Ranking nanobody variants against a PqqD family chaperone

The target is the lasso peptide biosynthesis PqqD family chaperone.

Target sequence: MIRKQNISLHHTIVQGKGNIVSNMDGEKVMLSIQNGKYYNLGEMGGTIWDFIENPTSVTQLVAALISEYEVEQSTCEEQVISFLELLLEENLVEIVEGRNK

Starting nanobody, numbered sequentially along the chain: QVQLQESGGGLVQPGGSLRLSCAASGFTISGASMYWVRQAPEKGLEWVSTIRRKGGTTYYKDSVKGRFTVSRDNAKNTLYLQMNSLKPEDAAQYYCAKRNLFHIIRTWDELSRGQGTQVTVSS

This is the structural model for those sequences.
């Protein structure tokens, strides 16, 4: 049984490894060999994916997205968390416990 | 509420031209990546063209490159698809579609889209 884990603003997230990733017509696409699934992350999702190439806190990620996109703070926080929770549920990202940068 | 309404389809002979329009409401069209997708009878949705938010970089399916042009008019909040040199294989229901900023998709039919407009190409 797969359970959805909660992500908070202070968690630090990093890319999971072993996925095949490419830029297709301005959008990030990913093949998870482990899951046998294809994902189109889009432009925004691709931006998020690139930011978390190195461990990045959710707070830092939200701040970077607000500076680039016209998105209200609380809306961005909710949507980023929901996006990352989906990635975590699919084993595409990891939480790095106990680190601040 | 996000709404998209396509128009401008019709019957045209091979080699003819049509200009599709997509009127958007509930969001600012320049702030989103916008797409044209199409569906021929008994086939799935097929990507045709993308115009990215801001900057307006455009992308096209290889089979329409050089014949189709996507554009938008921010003042009218409207997306366009100019289709020239139409071929029978271009006949389809055409939809404009919006990407939700944070949504991961696996198939094109997961995008928010309008009801579509029919393009028919016959001699």
């Amino acid at each position: 049984m797969i359970r959805k884990q909660n992500i908070s603003l202070h968690h630090t997230i990093v890319q999971g490894k072993g996925n095949i990733v490419s830029n297709m017509d301005g959008e990030k696409v990913m093949l998870s060999i482990q899951n046998g699934k294809y994902y189109n992350l889009g432009e925004m999702g691709g931006t998020i994916w690139d930011f978390i190439e190195n461990p990045t806190s959710v707070t830092q990620l939200v701040a970077a997205l607000i500076s680039e996109y016209e998105v209200e703070q609380s809306t961005c926080e909710e949507q980023v968390i929901s996006f990352l929770e989906l990635l975590l549920e699919e084993n595409l990202v990891e939480i790095v416990e106990g680190r601040n940068k | 509420q996000v709404q998209l309404q396509e128009s401008g389809g019709g019957l045209v002979q091979p080699g003819g031209s049509l200009r599709l329009s997509c009127a958007a409401s509930g969001f600012t069209i320049s702030g989103a990546s916008m797409y044209w997708v199409r569906q021929a009878p008994e086939k799935g949705l097929e990507w045709v063209s993308t115009i990215r938010r801001k900057g307006g970089t455009t992308y096209y399916k290889d089979s329409v490159k050089g014949r189709f042009t996507v554009s938008r008019d921010n003042a009218k909040n409207t997306l366009y698809l100019q289709m020239n040199s139409l071929k029978p294989e271009d006949a389809a229901q055409y939809y404009c579609a919006k990407r939700n900023l944070f949504h991961i998709i696996r198939t094109w039919d997961e995008l928010s889209r309008g009801q579509g407009t029919q393009v028919t190409v016959s001699s």

Every structure and binding verdict here is a prediction drawn from a modeled interface, not a measurement.

The first mutant, R52Y in the binder's CDR2, is a poorer predicted binder than the start. Arg52 lies against target Glu43 and forms a salt bridge with it, whereas the tyrosine version cannot be placed reliably. Losing the charge pair is a likely cause, and the start remains the incumbent, the best design so far.

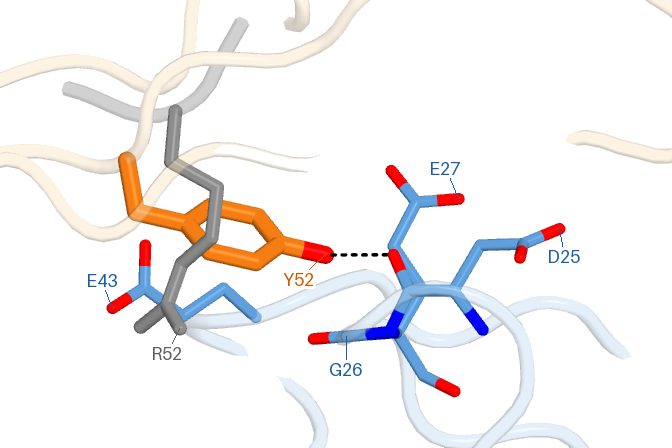
R52Y, with the old side chain gray, the new one orange, and target Asp25, Gly26, Glu27 and Glu43 blue. Dashes in these pictures mark polar contacts in a single prediction; the description keeps to bonds found in a majority of the models.

F102L, in CDR3, is strongly favored by the calculation. Phe102 sits among target Met44, Ile48, Gln79 and Val80, all in helices. Leucine keeps these contacts, adds target Phe83 and makes a backbone hydrogen bond to Gln79, which the binder's Leu101 now also touches. The smaller side chain probably settles better into this largely nonpolar pocket. This mutant becomes the incumbent.

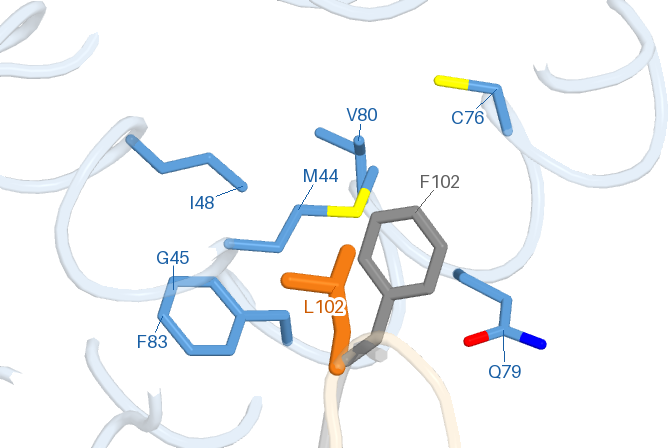
F102L among target Met44, Ile48, Gln79, Val80 and Phe83.

Y35F, in CDR1, is predicted to be harmful and is dropped. The ring still rests on target Glu27, but without the hydroxyl it cannot hydrogen-bond to that residue. Because little else changes, the bond itself appears to be worth keeping.

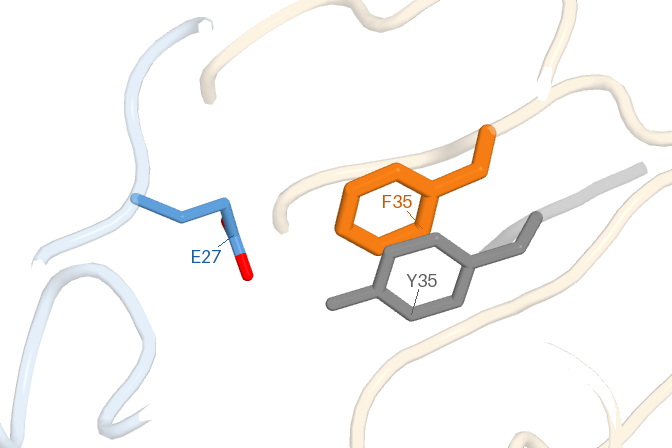
Y35F beside target Glu27.

The next mutant combines R53F in CDR2 with L102V, and it is a far poorer predicted binder. In the incumbent, Arg53 hydrogen-bonds to the backbone of target Tyr69 and Leu102 fills the helical pocket. The mutant has no dependable modeled arrangement. Valine may be too short for the pocket, but the two effects cannot be separated, and neither edit is kept.

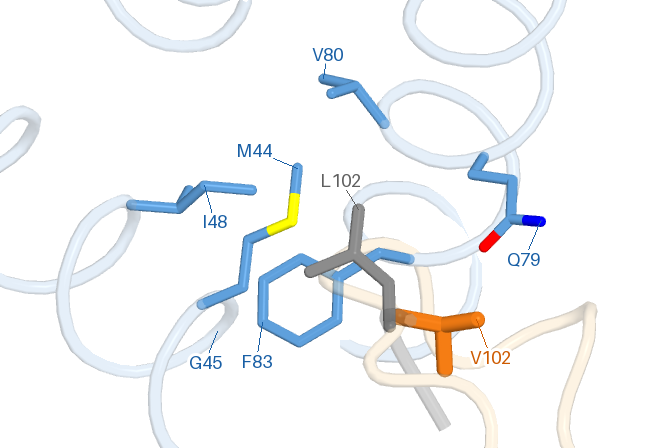
L102V laid onto the earlier design's pose, with target Met44, Ile48, Val80 and Phe83.

Y59F in CDR2 and L101M in CDR3 are together predicted to be helpful. Phe59 covers target Asp25 and Gly26 just as tyrosine does. Met101 retains leucine's contacts with target Met44, Val71 and Gln79 and also reaches Cys76. The longer, flexible chain offers a plausible explanation, though neither edit can be credited alone. Both enter the incumbent.

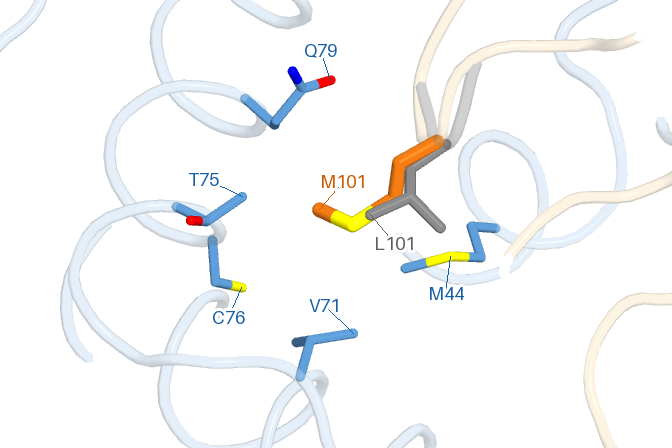
L101M with target Met44, Val71, Cys76 and Gln79.

R106Y, in CDR3, is strongly disfavored by the calculation. Arg106 lies against target Lys37, so removing a positive charge might seem attractive. Tyrosine, however, leaves Lys37 for target Tyr39. Elsewhere, binder Arg52 loses a hydrogen bond to the backbone of target Gly26, while binder Ser33 gains one to target Glu43. These exchanges do not readily explain so large a drop. Arg106 stays.

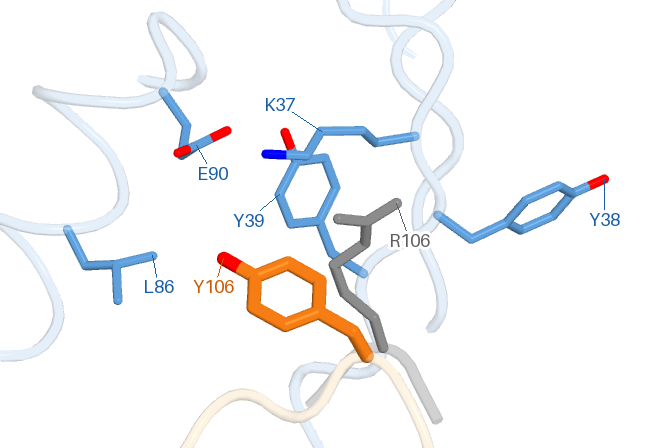
R106Y near target Lys37, Tyr38 and Tyr39.

With I104F, also in CDR3, the nanobody is a poorer predicted binder. Ile104 occupies a hydrophobic patch made of target Tyr39, Leu41, Phe83, Leu86 and Leu87. Phenylalanine touches all of these and extends to target Glu90, so wider contact need not mean a better fit. The flat ring may suit the patch's shape less well, and isoleucine is retained.

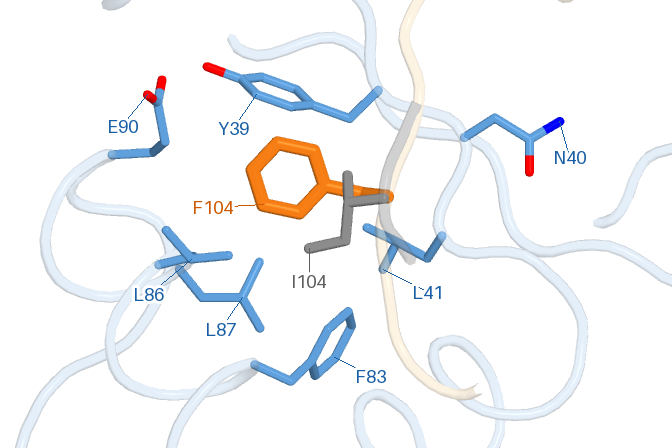
I104F with target Tyr39, Leu41, Phe83, Leu86, Leu87 and Glu90.

Y35N is predicted to be very harmful. Tyr35 offers target Glu27 both a ring to lean on and a hydrogen bond, and with asparagine the model finds no convincing placement. Asparagine can donate hydrogen bonds but is probably too short here. Together with Y35F, this suggests that the position needs a donor with tyrosine's reach, and Tyr35 stays.

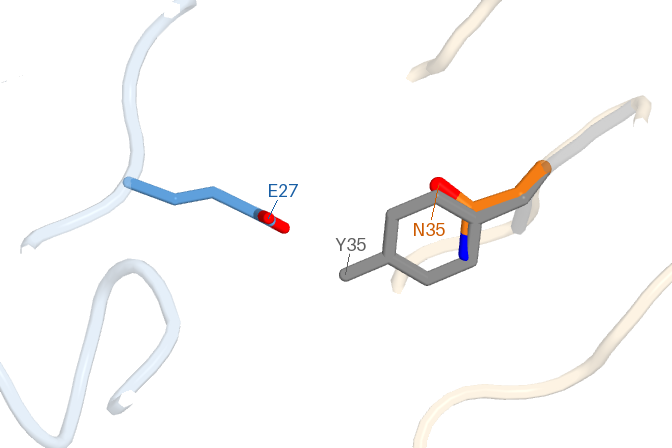
Y35N laid onto the earlier design's pose, beside target Glu27.

R53L is favored by the calculation. Arginine's hydrogen bond to the backbone of target Tyr69 gives way to leucine packing against that residue, and the backbone at position 53 now bonds to target Glu43. Binder Ser33 and the backbone of binder Lys54 also gain hydrogen bonds to Glu43, and Lys54 meets target Glu68. Binder Arg52 loses its bond to target Gly26, but closer seating around Glu43 seems to outweigh that. Leu53 is carried forward.

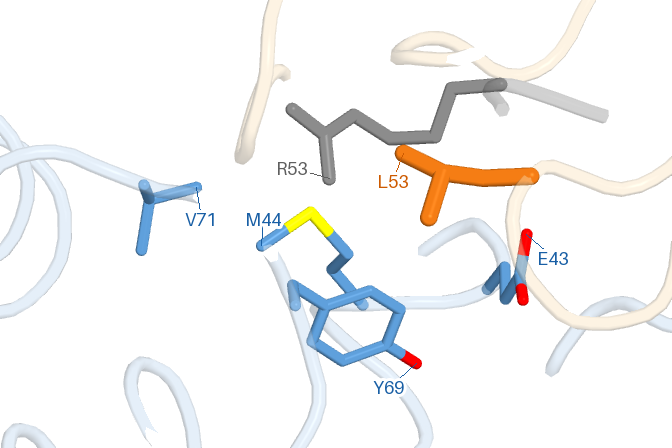
R53L with target Glu43, Met44, Tyr69 and Val71.

The CDR3 edit W108Q gives a far poorer predicted binder and is discarded. Trp108 only grazes target Glu27 and Asn40, yet the glutamine mutant cannot be positioned with any certainty. Such light contacts do not explain the result. One possibility is that the large indole ring supports the shape of CDR3.

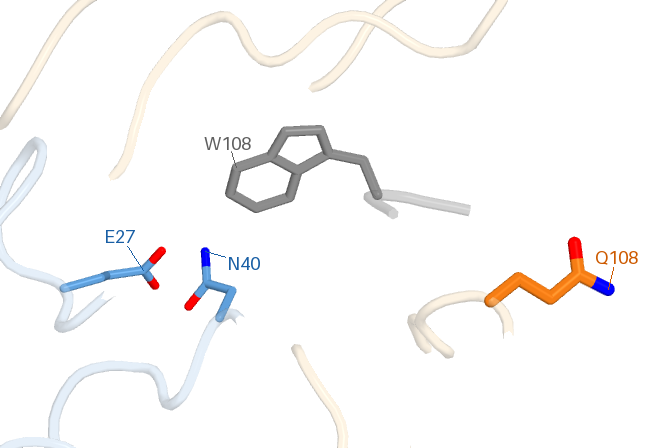
W108Q laid onto the earlier design's pose, with target Glu27 and Asn40.

M101P is disfavored by the calculation. Met101 spans target Met44, Val71, Cys76 and Gln79, whereas proline merely brushes Gln79. Its short ring evidently cannot cover this surface and may also constrain the loop's backbone. The incumbent is unchanged.

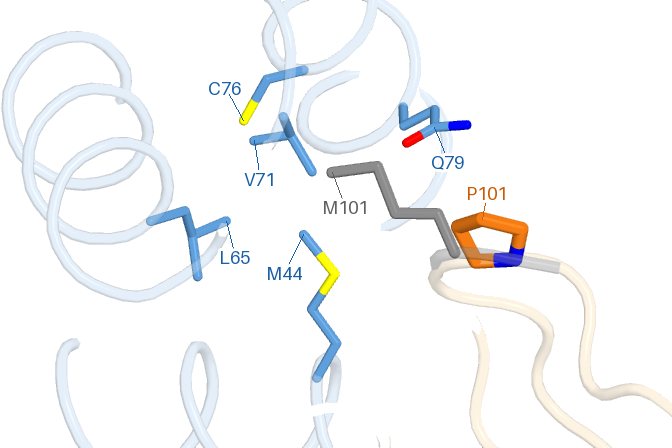
M101P with target Met44, Val71, Cys76 and Gln79.

L53I yields a better predicted binder. Isoleucine preserves the backbone hydrogen bond to target Glu43 and the contact with Tyr69, and it adds packing against target Glu43 and Met44. Binder Arg52 now rests on target Gly26, while binder Lys54 stops packing against target Glu68. Since the two side chains are isomers, the gain probably comes from branching nearer the backbone. Ile53 joins the incumbent.

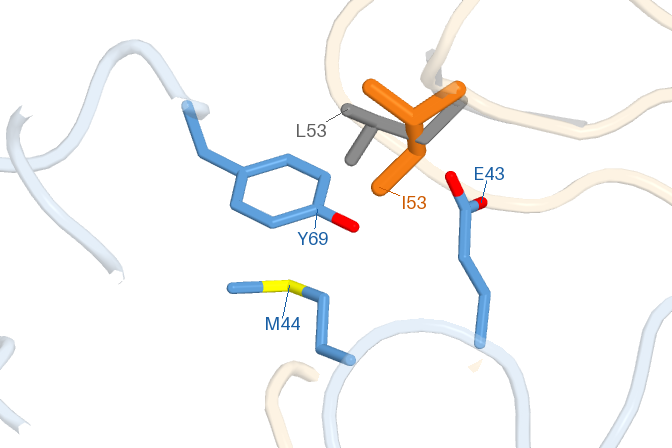
L53I with target Glu43, Met44 and Tyr69.

Pairing R52Y with R106W is predicted to be very harmful. Tyr52 still touches target Glu43 but gives up the salt bridge and the contact with Gly26. Trp106 lies on target Tyr38 instead of Lys37. Binder Ile53 also loses target Met44, although binder Ile104 picks up target Leu86. The blame cannot be divided, but the result agrees with the earlier single replacements of these arginines, and both are retained.

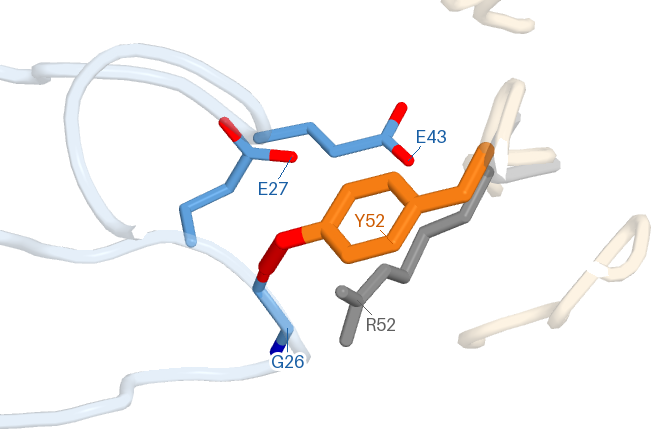
R52Y with target Gly26, Glu27 and Glu43.

L102I is strongly disfavored by the calculation. Leu102 nestles among target Met44, Ile48, Gln79, Val80 and Phe83, while its isomer gives no trustworthy model of the complex. Isoleucine branches next to the backbone, as does the valine in the earlier double mutant, and this pocket may accommodate that shape badly. Leucine stays.

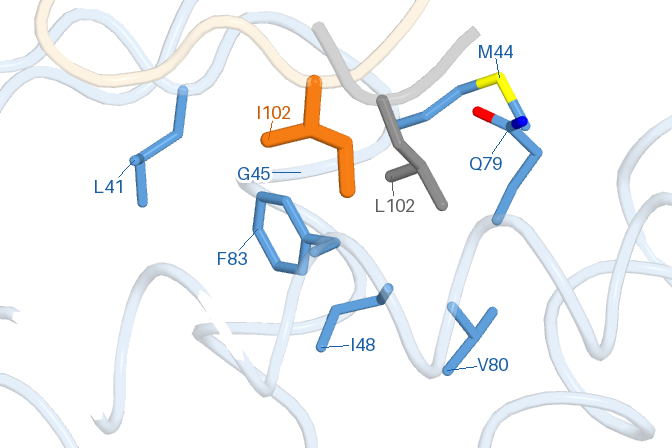
L102I laid onto the earlier design's pose, with target Met44, Ile48, Val80 and Phe83.

M101I is predicted to be harmless, ranking about level with the incumbent. Isoleucine holds on to target Met44, Val71 and Gln79 but misses Cys76. That contact therefore seems dispensable, which weakens it as an explanation for the earlier gain from Y59F with L101M. The incumbent keeps Met101.

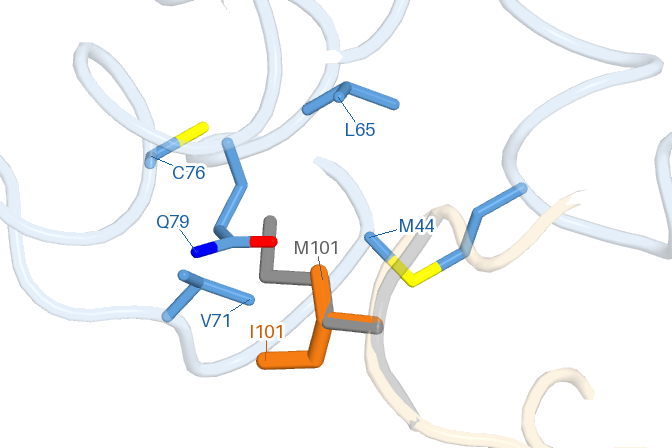
M101I with target Met44, Val71, Cys76 and Gln79.

I104L makes a far poorer predicted binder. Leucine maintains contact with target Tyr39, Leu41 and Leu87 but loses Phe83. That loss may contribute, although phenylalanine at this position keeps the contact and is still disfavored. The patch appears to prefer isoleucine's particular shape, and the edit is dropped.

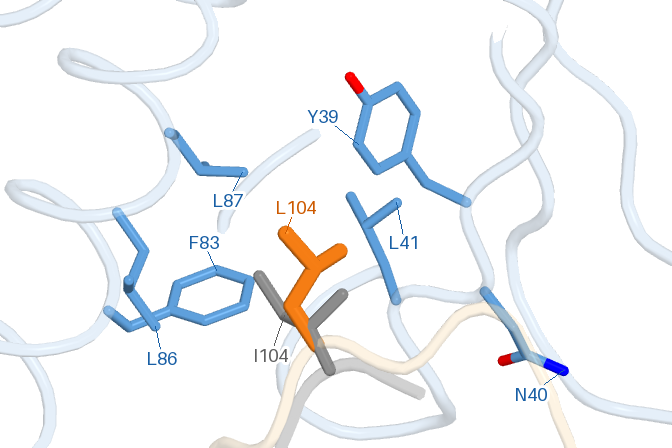
I104L with target Tyr39, Leu41, Phe83 and Leu87.

The best design overall is the L53I mutant, which differs from the start by R53I, Y59F, L101M and F102L. It is a far better predicted binder than the start, and its interface is modeled with confidence.

Final sequence: QVQLQESGGGLVQPGGSLRLSCAASGFTISGASMYWVRQAPEKGLEWVSTIRIKGGTTFYKDSVKGRFTVSRDNAKNTLYLQMNSLKPEDAAQYYCAKRNMLHIIRTWDELSRGQGTQVTVSS

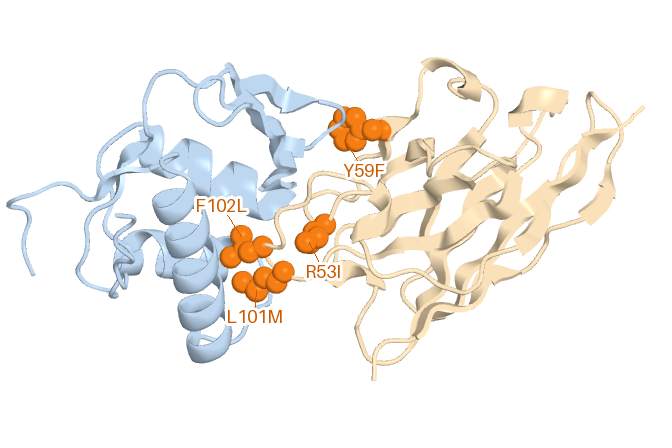
The whole final complex, with the target pale blue, the binder pale orange and the side chains that differ from the start as orange spheres.

Against this target, the predictions favor a CDR3 with precisely shaped aliphatic side chains. Leu102 suits the helical pocket around target Met44, Ile48 and Val80, and Ile104 suits the patch around target Tyr39, Leu41 and Phe83. Binder position 101 is more tolerant, accepting methionine or isoleucine about equally. In CDR2, the preferred residue tried at 53 is isoleucine, against target Glu43, Met44 and Tyr69, while Phe59 serves over target Asp25 and Gly26.

Around this packing, the predictions favor polar partners for the target's glutamates: binder Tyr35 for Glu27 and binder Arg52 for Glu43. The final model also pairs binder Arg99 with target Glu27 and Asn40, and the backbone of binder Ile105 with that of Asn40, though no mutant tests these. Binder Arg106 and Trp108 are best kept despite their unpromising contacts. The changes to avoid are losing the hydroxyl at 35 or the charge at 52, proline at 101, and phenylalanine or a swap between leucine and isoleucine at 102 or 104.